# Reviewing a minibinder for an RNA 2',3'-cyclic phosphodiesterase

The target, an RNA 2',3'-cyclic phosphodiesterase from Amycolatopsis: MTLFSALIPPDRVLDQVAAALGTPGGEGFRWSPREDWHVTLGFYGADDPAGRGDWLAGRLAGAGPLDLRLEKAATFPGVLWLSVSGTGLHELALRAGAESEGRPYVAHLTLARFPRDRPDAASAWEERLAGFTSETWTATEAVLMSSDREQGVSRYRVIRSYALNHARD

The 79-residue starting binder: NDELDELEQEFENELNNLLSEFMYAYRDYRRAQANRGDDDRASRRAGRYAEAYYRRMMREYDRMFQRYEDRMREARRRQ

A model of the two together, with the target as the first chain:
């Protein structure tokens, strides 16, 4: 079971993203469906959900809520994403195991993948979303998710939730 | 088809695992590009390092994507 931890923006923020996108399109673009939109904290790969779930509970113990905002779109070759900002977000990701293998953490919400040989189409979307800023929301829970296709309906499934309310254990 | 769906999910998991590092290299590269007008030797050295790192990460992305494409093509041939 492939596991990762994430924050999921509330529906009103996802509505703002959907409104800014309008009708997503473009030759060769593979758009992430709205039900899959998330902000990854840590990626664990193939792992035991009970054991990883208990480990994450310990790592997040005492963590409090965070004020977050989605910001302008950006690209690198092949991927379109929204930037994410918020005081304490990087520290929360570190608690969740980000950078444990030395890889730097960059908070983001992936919108689409696209052919690397179509930079003009990607630039058009980046320009269209250059002024996008969501409302600020308070993240009050983190989730452990699986990304396996065993269910057939959704690529991602919430395994366990963790309140971000300063509680320890 | 189940095999094609599994290959796609494997690629997406691998990409998600590395995506922050790809984005970090890109942001570092973009920051260095914004400072390209600086004549100071340290800034030029930092810019060359950032560009080299970004290009190495993009080569890693290309290898990952090429492996995925090759596996998809082979899987389609067996149908």
């Amino acid at each position: 079971m492939t596991l990762f931890s994430a924050l999921i923006p509330p529906d009103r923020v996802l509505d703002q993203v959907a409104a800014a996108l309008g009708t997503p399109g473009g030759e060769g673009f593979r758009w992430s469906p709205r039900e899959d939109w998330h902000v990854t904290l840590g990626f664990y790969g193939a792992d035991d959900p009970a054991g990883r779930g208990d480990w994450l509970a310990g790592r997040l113990a005492g963590a409090g809520p965070l004020d977050l905002r989605l910001e302008k779109a950006a690209t690198f070759p092949g991927v379109l994403w929204l930037s994410v900002s918020g005081t304490g977000l990087h520290e929360l990701a570190l608690r969740a195991g980000a950078e444990s293998e030395g890889r730097p953490y960059v908070a983001h919400l992936t919108l689409a993948r696209f052919p690397r040989d179509r930079p003009d189409a990607a630039s058009a979307w980046e320009e269209r979303l250059a002024g996008f800023t969501s409302e600020t929301w308070t993240a009050t829970e983190a989730v452990l998710m699986s990304s396996d296709r065993e269910q057939g309906v959704s690529r991602y499934r919430v395994i366990r939730s963790y309140a971000l309310n300063h509680a320890r254990d | 088809n189940d095999e094609l769906d599994e290959l796609e999910q494997e690629f997406e998991n691998e990409l998600n695992n590395l995506l922050s590092e790809f984005m970090y290299a890109y942001r570092d590269y973009r920051r260095a590009q914004a400072n390209r007008g600086d004549d100071d030797r340290a800034s030029r050295r930092a810019g060359r390092y950032a560009e080299a790192y970004y290009r190495r990460m993009m080569r890693e992305y290309d290898r990952m994507f090429q492996r995925y494409e090759d596996r998809m093509r082979e899987a389609r041939r067996r149908q």

The site spanned target strands carrying T2, F4, T40, F43, F76, V79, W81 and R113, and loops carrying R103 to H108, R116, S147 and R155. The binder's first helix made most of the contacts, while its second reached target F76, P77 and R116. All structures and outcomes here were computed, and none was tested experimentally.

## 1. N13I + D62Y

N13I + D62Y was predicted to destabilize the complex severely. Binder N13, on the first helix, had hydrogen-bonded to target T2 and S147, and D62, on the second, had formed a salt bridge with target R116. Isoleucine cannot make those hydrogen bonds and tyrosine lacks the charge, so either change could explain why no reliable binding pose emerged.

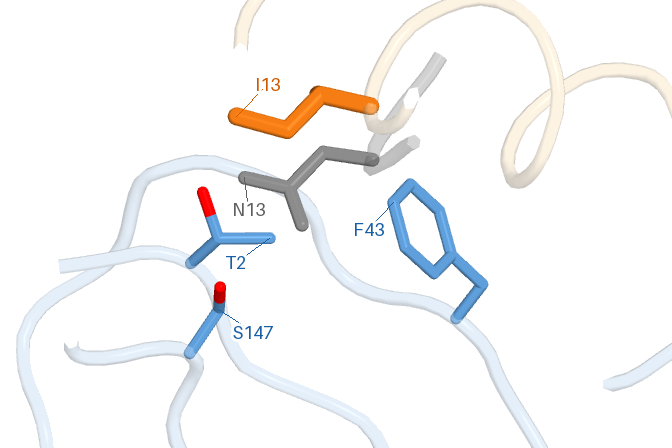
N13I near target T2, F43 and S147, with the old side chain gray, the new one orange and target residues blue. Here and below, any dashes link polar atoms that lie close in one sampled model; some don't hold up in repeat predictions, and the text doesn't count them.

## 2. E8Q + Y53F

Against the starting design, E8Q + Y53F likely lost on binding by a wide margin. Binder E8 had only grazed target R30 and R149, and Y53, on the second helix, had brushed target P104. The variant could not be placed with confidence. Removing an acid near arginines may have mattered, but such faint contacts do not explain so large a loss.

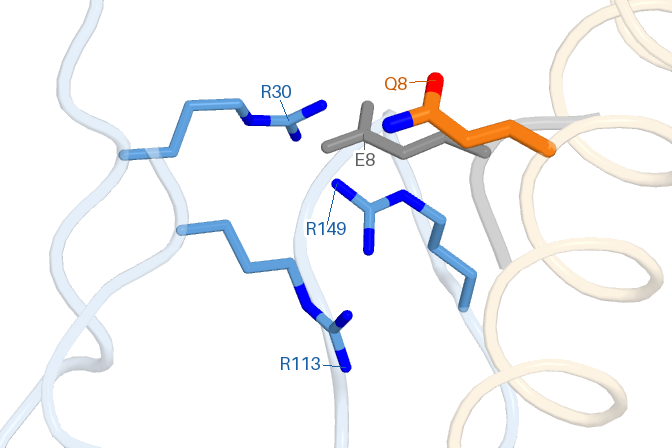
E8Q with target R30, R113 and R149.

## 3. S20W + M23H

Predicted binding under S20W + M23H was badly impaired. Binder S20 had sat against target Y105 and V106, hydrogen-bonding to the V106 backbone, while M23 lay against target W81, V106 and H108. No dependable pose remained. Tryptophan may have been too bulky for the serine's place, or histidine too polar for the methionine's.

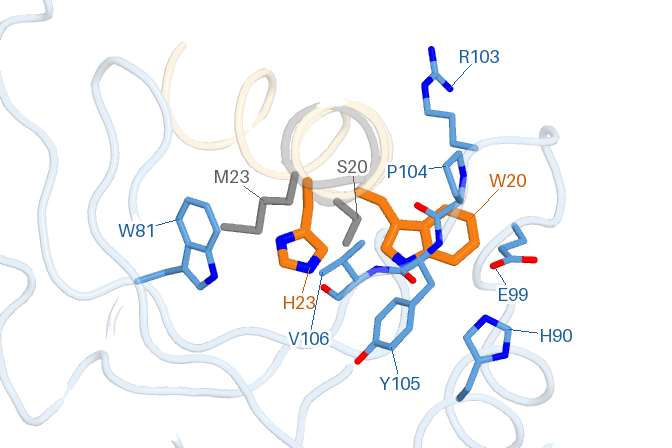
S20W + M23H laid onto the earlier design's pose, with target W81, H90, E99 and R103 to V106.

## 4. E12R

The computed binding call for E12R was no change. Binder E12 had formed salt bridges with target R113 and R155. Arginine instead paired with target D36 and hydrogen-bonded to Y156, while binder E8 took up a salt bridge with target R113. These new partners plausibly offset the charge reversal. The starting design stayed in place.

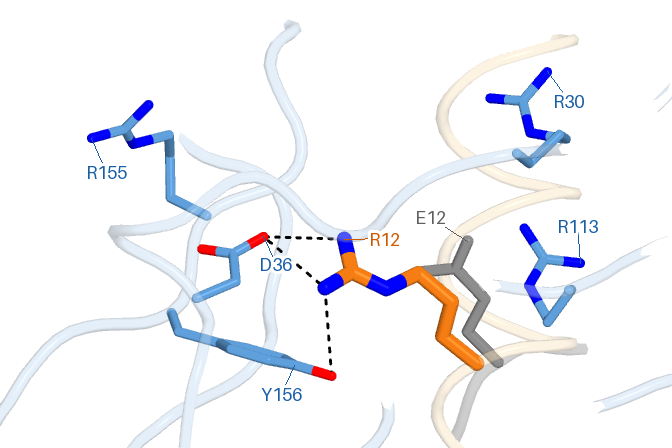
E12R with target R30, D36, R113, R155 and Y156.

## 5. Y26D

Y26D yielded a binder expected to grip the target far less firmly. The ring of binder Y26 had rested on target T75 and F76, and with aspartate there the complex had no trustworthy pose. A short, charged side chain was probably a poor substitute against this largely nonpolar surface.

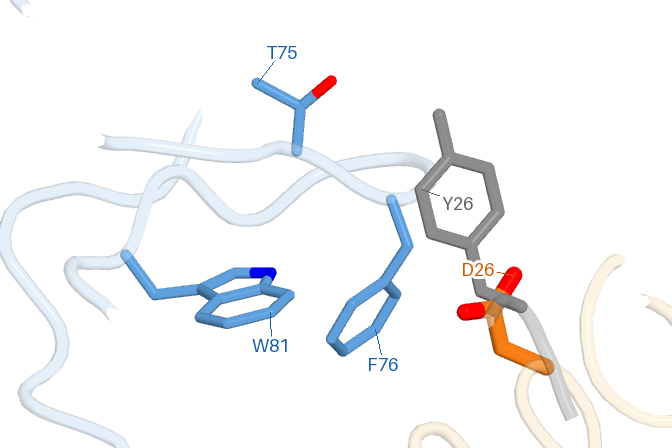
Y26D with target T75, F76 and W81.

## 6. E21F + Y68Q

Modelled binding for E21F + Y68Q was judged about equivalent to the start. Phenylalanine kept binder E21's packing against target R103 and P104 but gave up the salt bridge to R103. Binder position 68 made no lasting contact in either form. On the second helix, Y61 gained contact with target P77 and F65 with target R116, perhaps compensating. Neither change was kept.

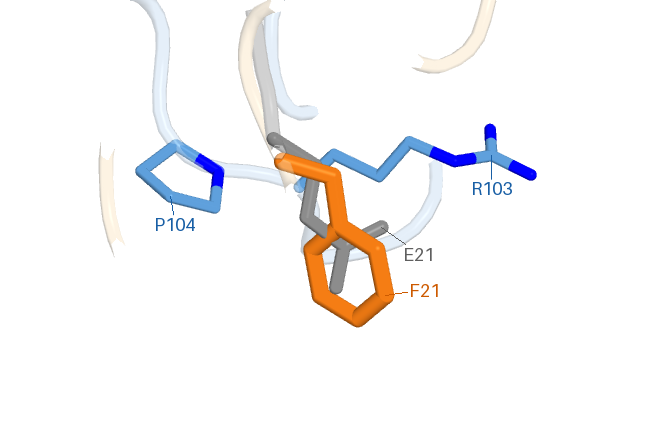
E21F with target R103 and P104.

## 7. N16H

N16H was predicted to stabilize the complex. Binder N16, midway along the first helix's contact face, had touched only target F43. Histidine packed against target F4, T40 and F43 and hydrogen-bonded to T40, and binder E8 gained a salt bridge with target R113. A ring with polar nitrogens seems well suited to aromatic walls beside a hydroxyl. This became the best design so far.

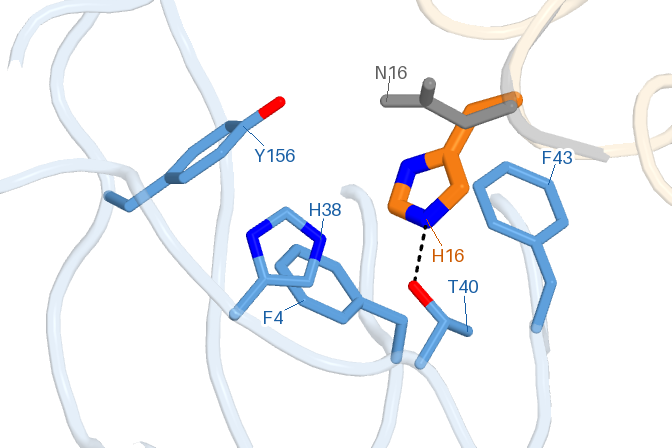
N16H with target F4, H38, T40, F43 and Y156.

## 8. L15F + N17I

Against the best design so far, L15F + N17I likely lost on binding. Binder position 15 shifted its contact from target R113 to V79, while isoleucine at 17 kept target F43 and added R103. Binder H16 lost target F4, S20 lost its packing on target V106, and E8 lost its salt bridge to target R113. The new side chains may have nudged the helix out of its seat.

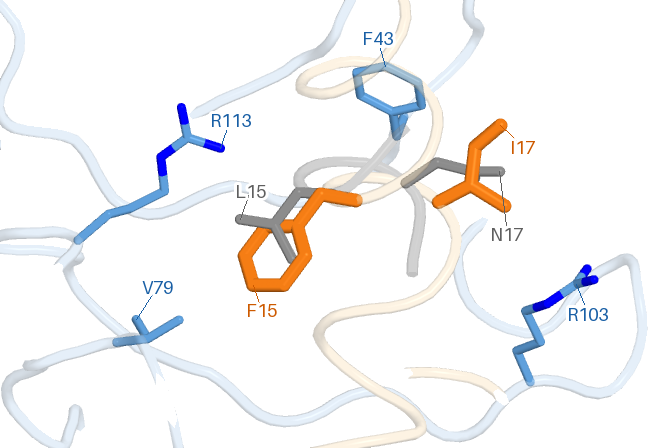
L15F + N17I with target F43, V79, R103 and R113.

## 9. F11D

Computed binding under F11D was severely impaired. Binder F11 had lain against target R113, and the variant had no convincing pose. An acid might seem a natural partner for arginine, but the result suggests that this position needed a broad ring against the arginine's side chain more than an opposite charge.

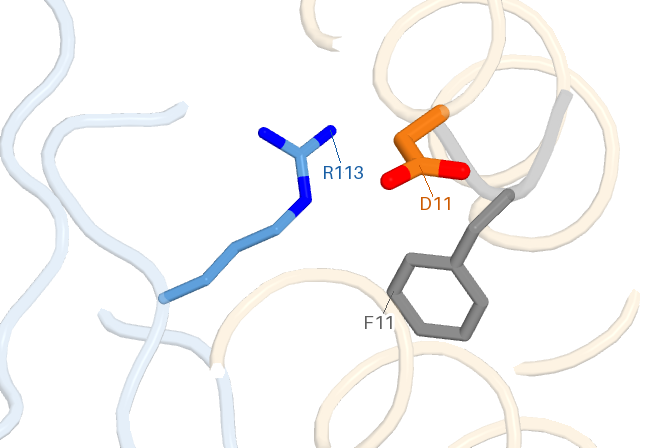
F11D with target R113.

## 10. N17Y + Y68H

The predicted binding call for N17Y + Y68H was essentially no change. Tyrosine kept binder N17's contact with target F43, reached R103 and hydrogen-bonded to E101. Binder position 68 again stayed out of steady contact. Binder Q9 gained a hydrogen bond to target S147, but E8 lost its salt bridge to target R113, so gains and losses may have cancelled. N16H alone remained the best design so far.

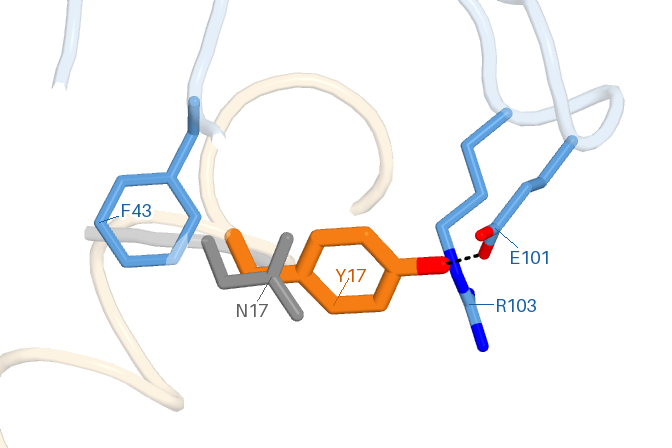
N17Y with target F43, E101 and R103.

## 11. F22D + D62S

F22D + D62S gave a binder modelled to hold the target much more weakly, with no credible pose. Binder F22 had packed against target F76, and D62 had paired with target R116. Both contacts were at stake, although an acid facing F76 echoed Y26D and is a plausible cause.

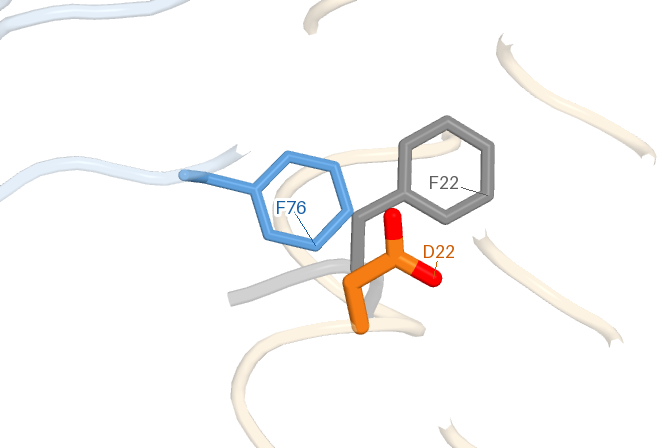
F22D with target F76.

## 12. M23L + D62N

Predicted binding for M23L + D62N was judged better than for the best design so far. Leucine kept binder M23's contacts with target W81, V106 and H108 and added F76, consistent with a branched hydrophobic group fitting that patch. Asparagine replaced the salt bridge to target R116 with a hydrogen bond, so a charge at binder position 62 was evidently dispensable here. Neither change was tested alone, and both were carried forward.

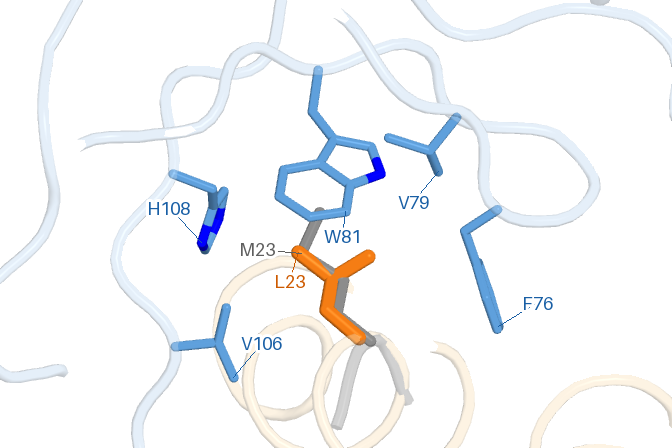
M23L with target F76, V79, W81, V106 and H108.

## 13. F11Y + N17G

F11Y + N17G was computed to stabilize the complex further. Tyrosine preserved the ring against target R113, while glycine left binder position 17 scarcely in contact with target F43. Binder E12 regained its salt bridge to target R155, though E6 lost contact with target R149 and F65 with target R116. Trimming position 17 may have let the helix settle, but the contacts cannot assign the credit. Both changes joined the best design so far.

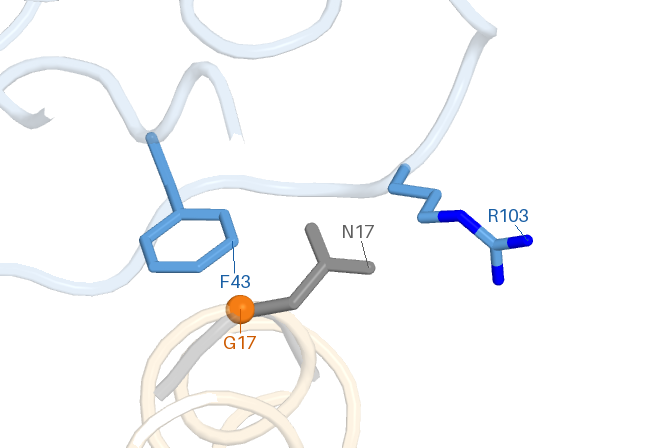
N17G with target F43 and R103.

## 14. L23I

Against the best design so far, L23I likely tied on binding. Isoleucine at binder position 23 still met target W81, V106 and H108 but no longer reached F76. That suggests the F76 contact mattered less than covering the rest of the patch with a hydrophobic side chain. Leucine was retained.

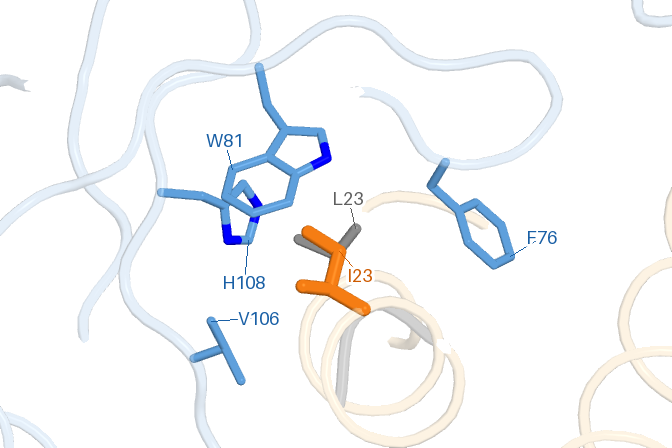
L23I with target F76, W81, V106 and H108.

## 15. L15F + A52R

Expected binding under L15F + A52R was impaired. Phenylalanine at binder position 15 kept target R113 and added V79, while position 52, on the second helix, had no persistent contact before or after. Binder E8 lost its salt bridges to target R30 and R113, and Q9 lost contact with target R155. Step 8 had also included L15F and fared worse, pointing to the larger ring as the likely cause, though it was never tested alone.

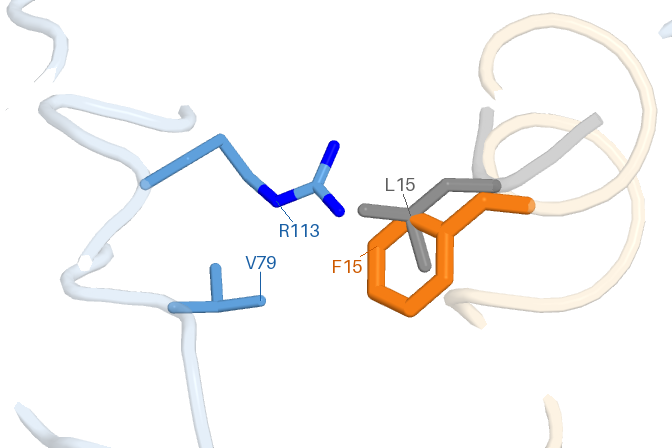
L15F with target V79 and R113.

## The resulting design and what the target favors

The best design overall came from step 13 and carried F11Y + N16H + N17G + M23L + D62N. It was predicted to bind far better than the start, with a confidently modelled interface.

Its sequence: NDELDELEQEYENELHGLLSEFLYAYRDYRRAQANRGDDDRASRRAGRYAEAYYRRMMREYNRMFQRYEDRMREARRRQ

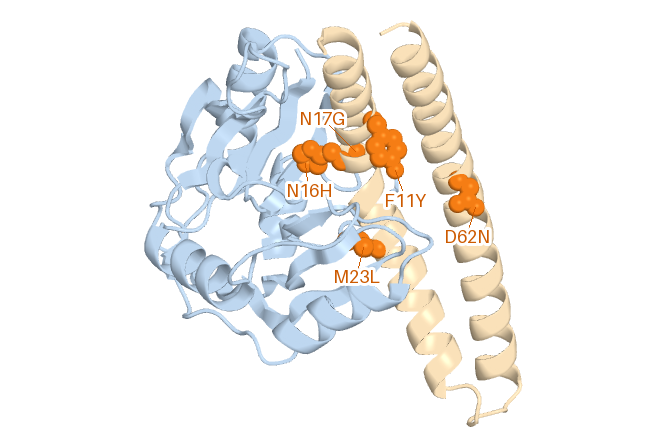
The final complex, with the target pale blue, the binder pale orange and side chains that differ from the start as orange spheres.

The predictions favor a first helix that carries most of the interface. Histidine at binder position 16, against target F4, T40 and F43, was the only change shown to improve predicted binding on its own. Binder L19, F22, L23 and Y26 covered the target's patch around F76, V79, W81 and V106, where hydrophobic or aromatic side chains are favored and isoleucine also served at 23. Target R113 was best met by an aromatic ring at binder position 11 and leucine at 15, with the acids E8 and E12 nearby, although arginine at 12 found other partners.

Small polar side chains at binder positions 13 and 20 supplied hydrogen bonds to target T2, S147 and the V106 backbone, and seem worth preserving. Asparagine or aspartate at binder position 62 engaged target R116. Positions 17, 21 and 68 appeared more tolerant.

The predictions argue most directly against aspartate at binder positions 11 and 26. On evidence from paired changes, they also discourage an acid at 22, phenylalanine at 15, a bulky residue at 20, histidine at 23 and removal of the polar groups at 8 or 13.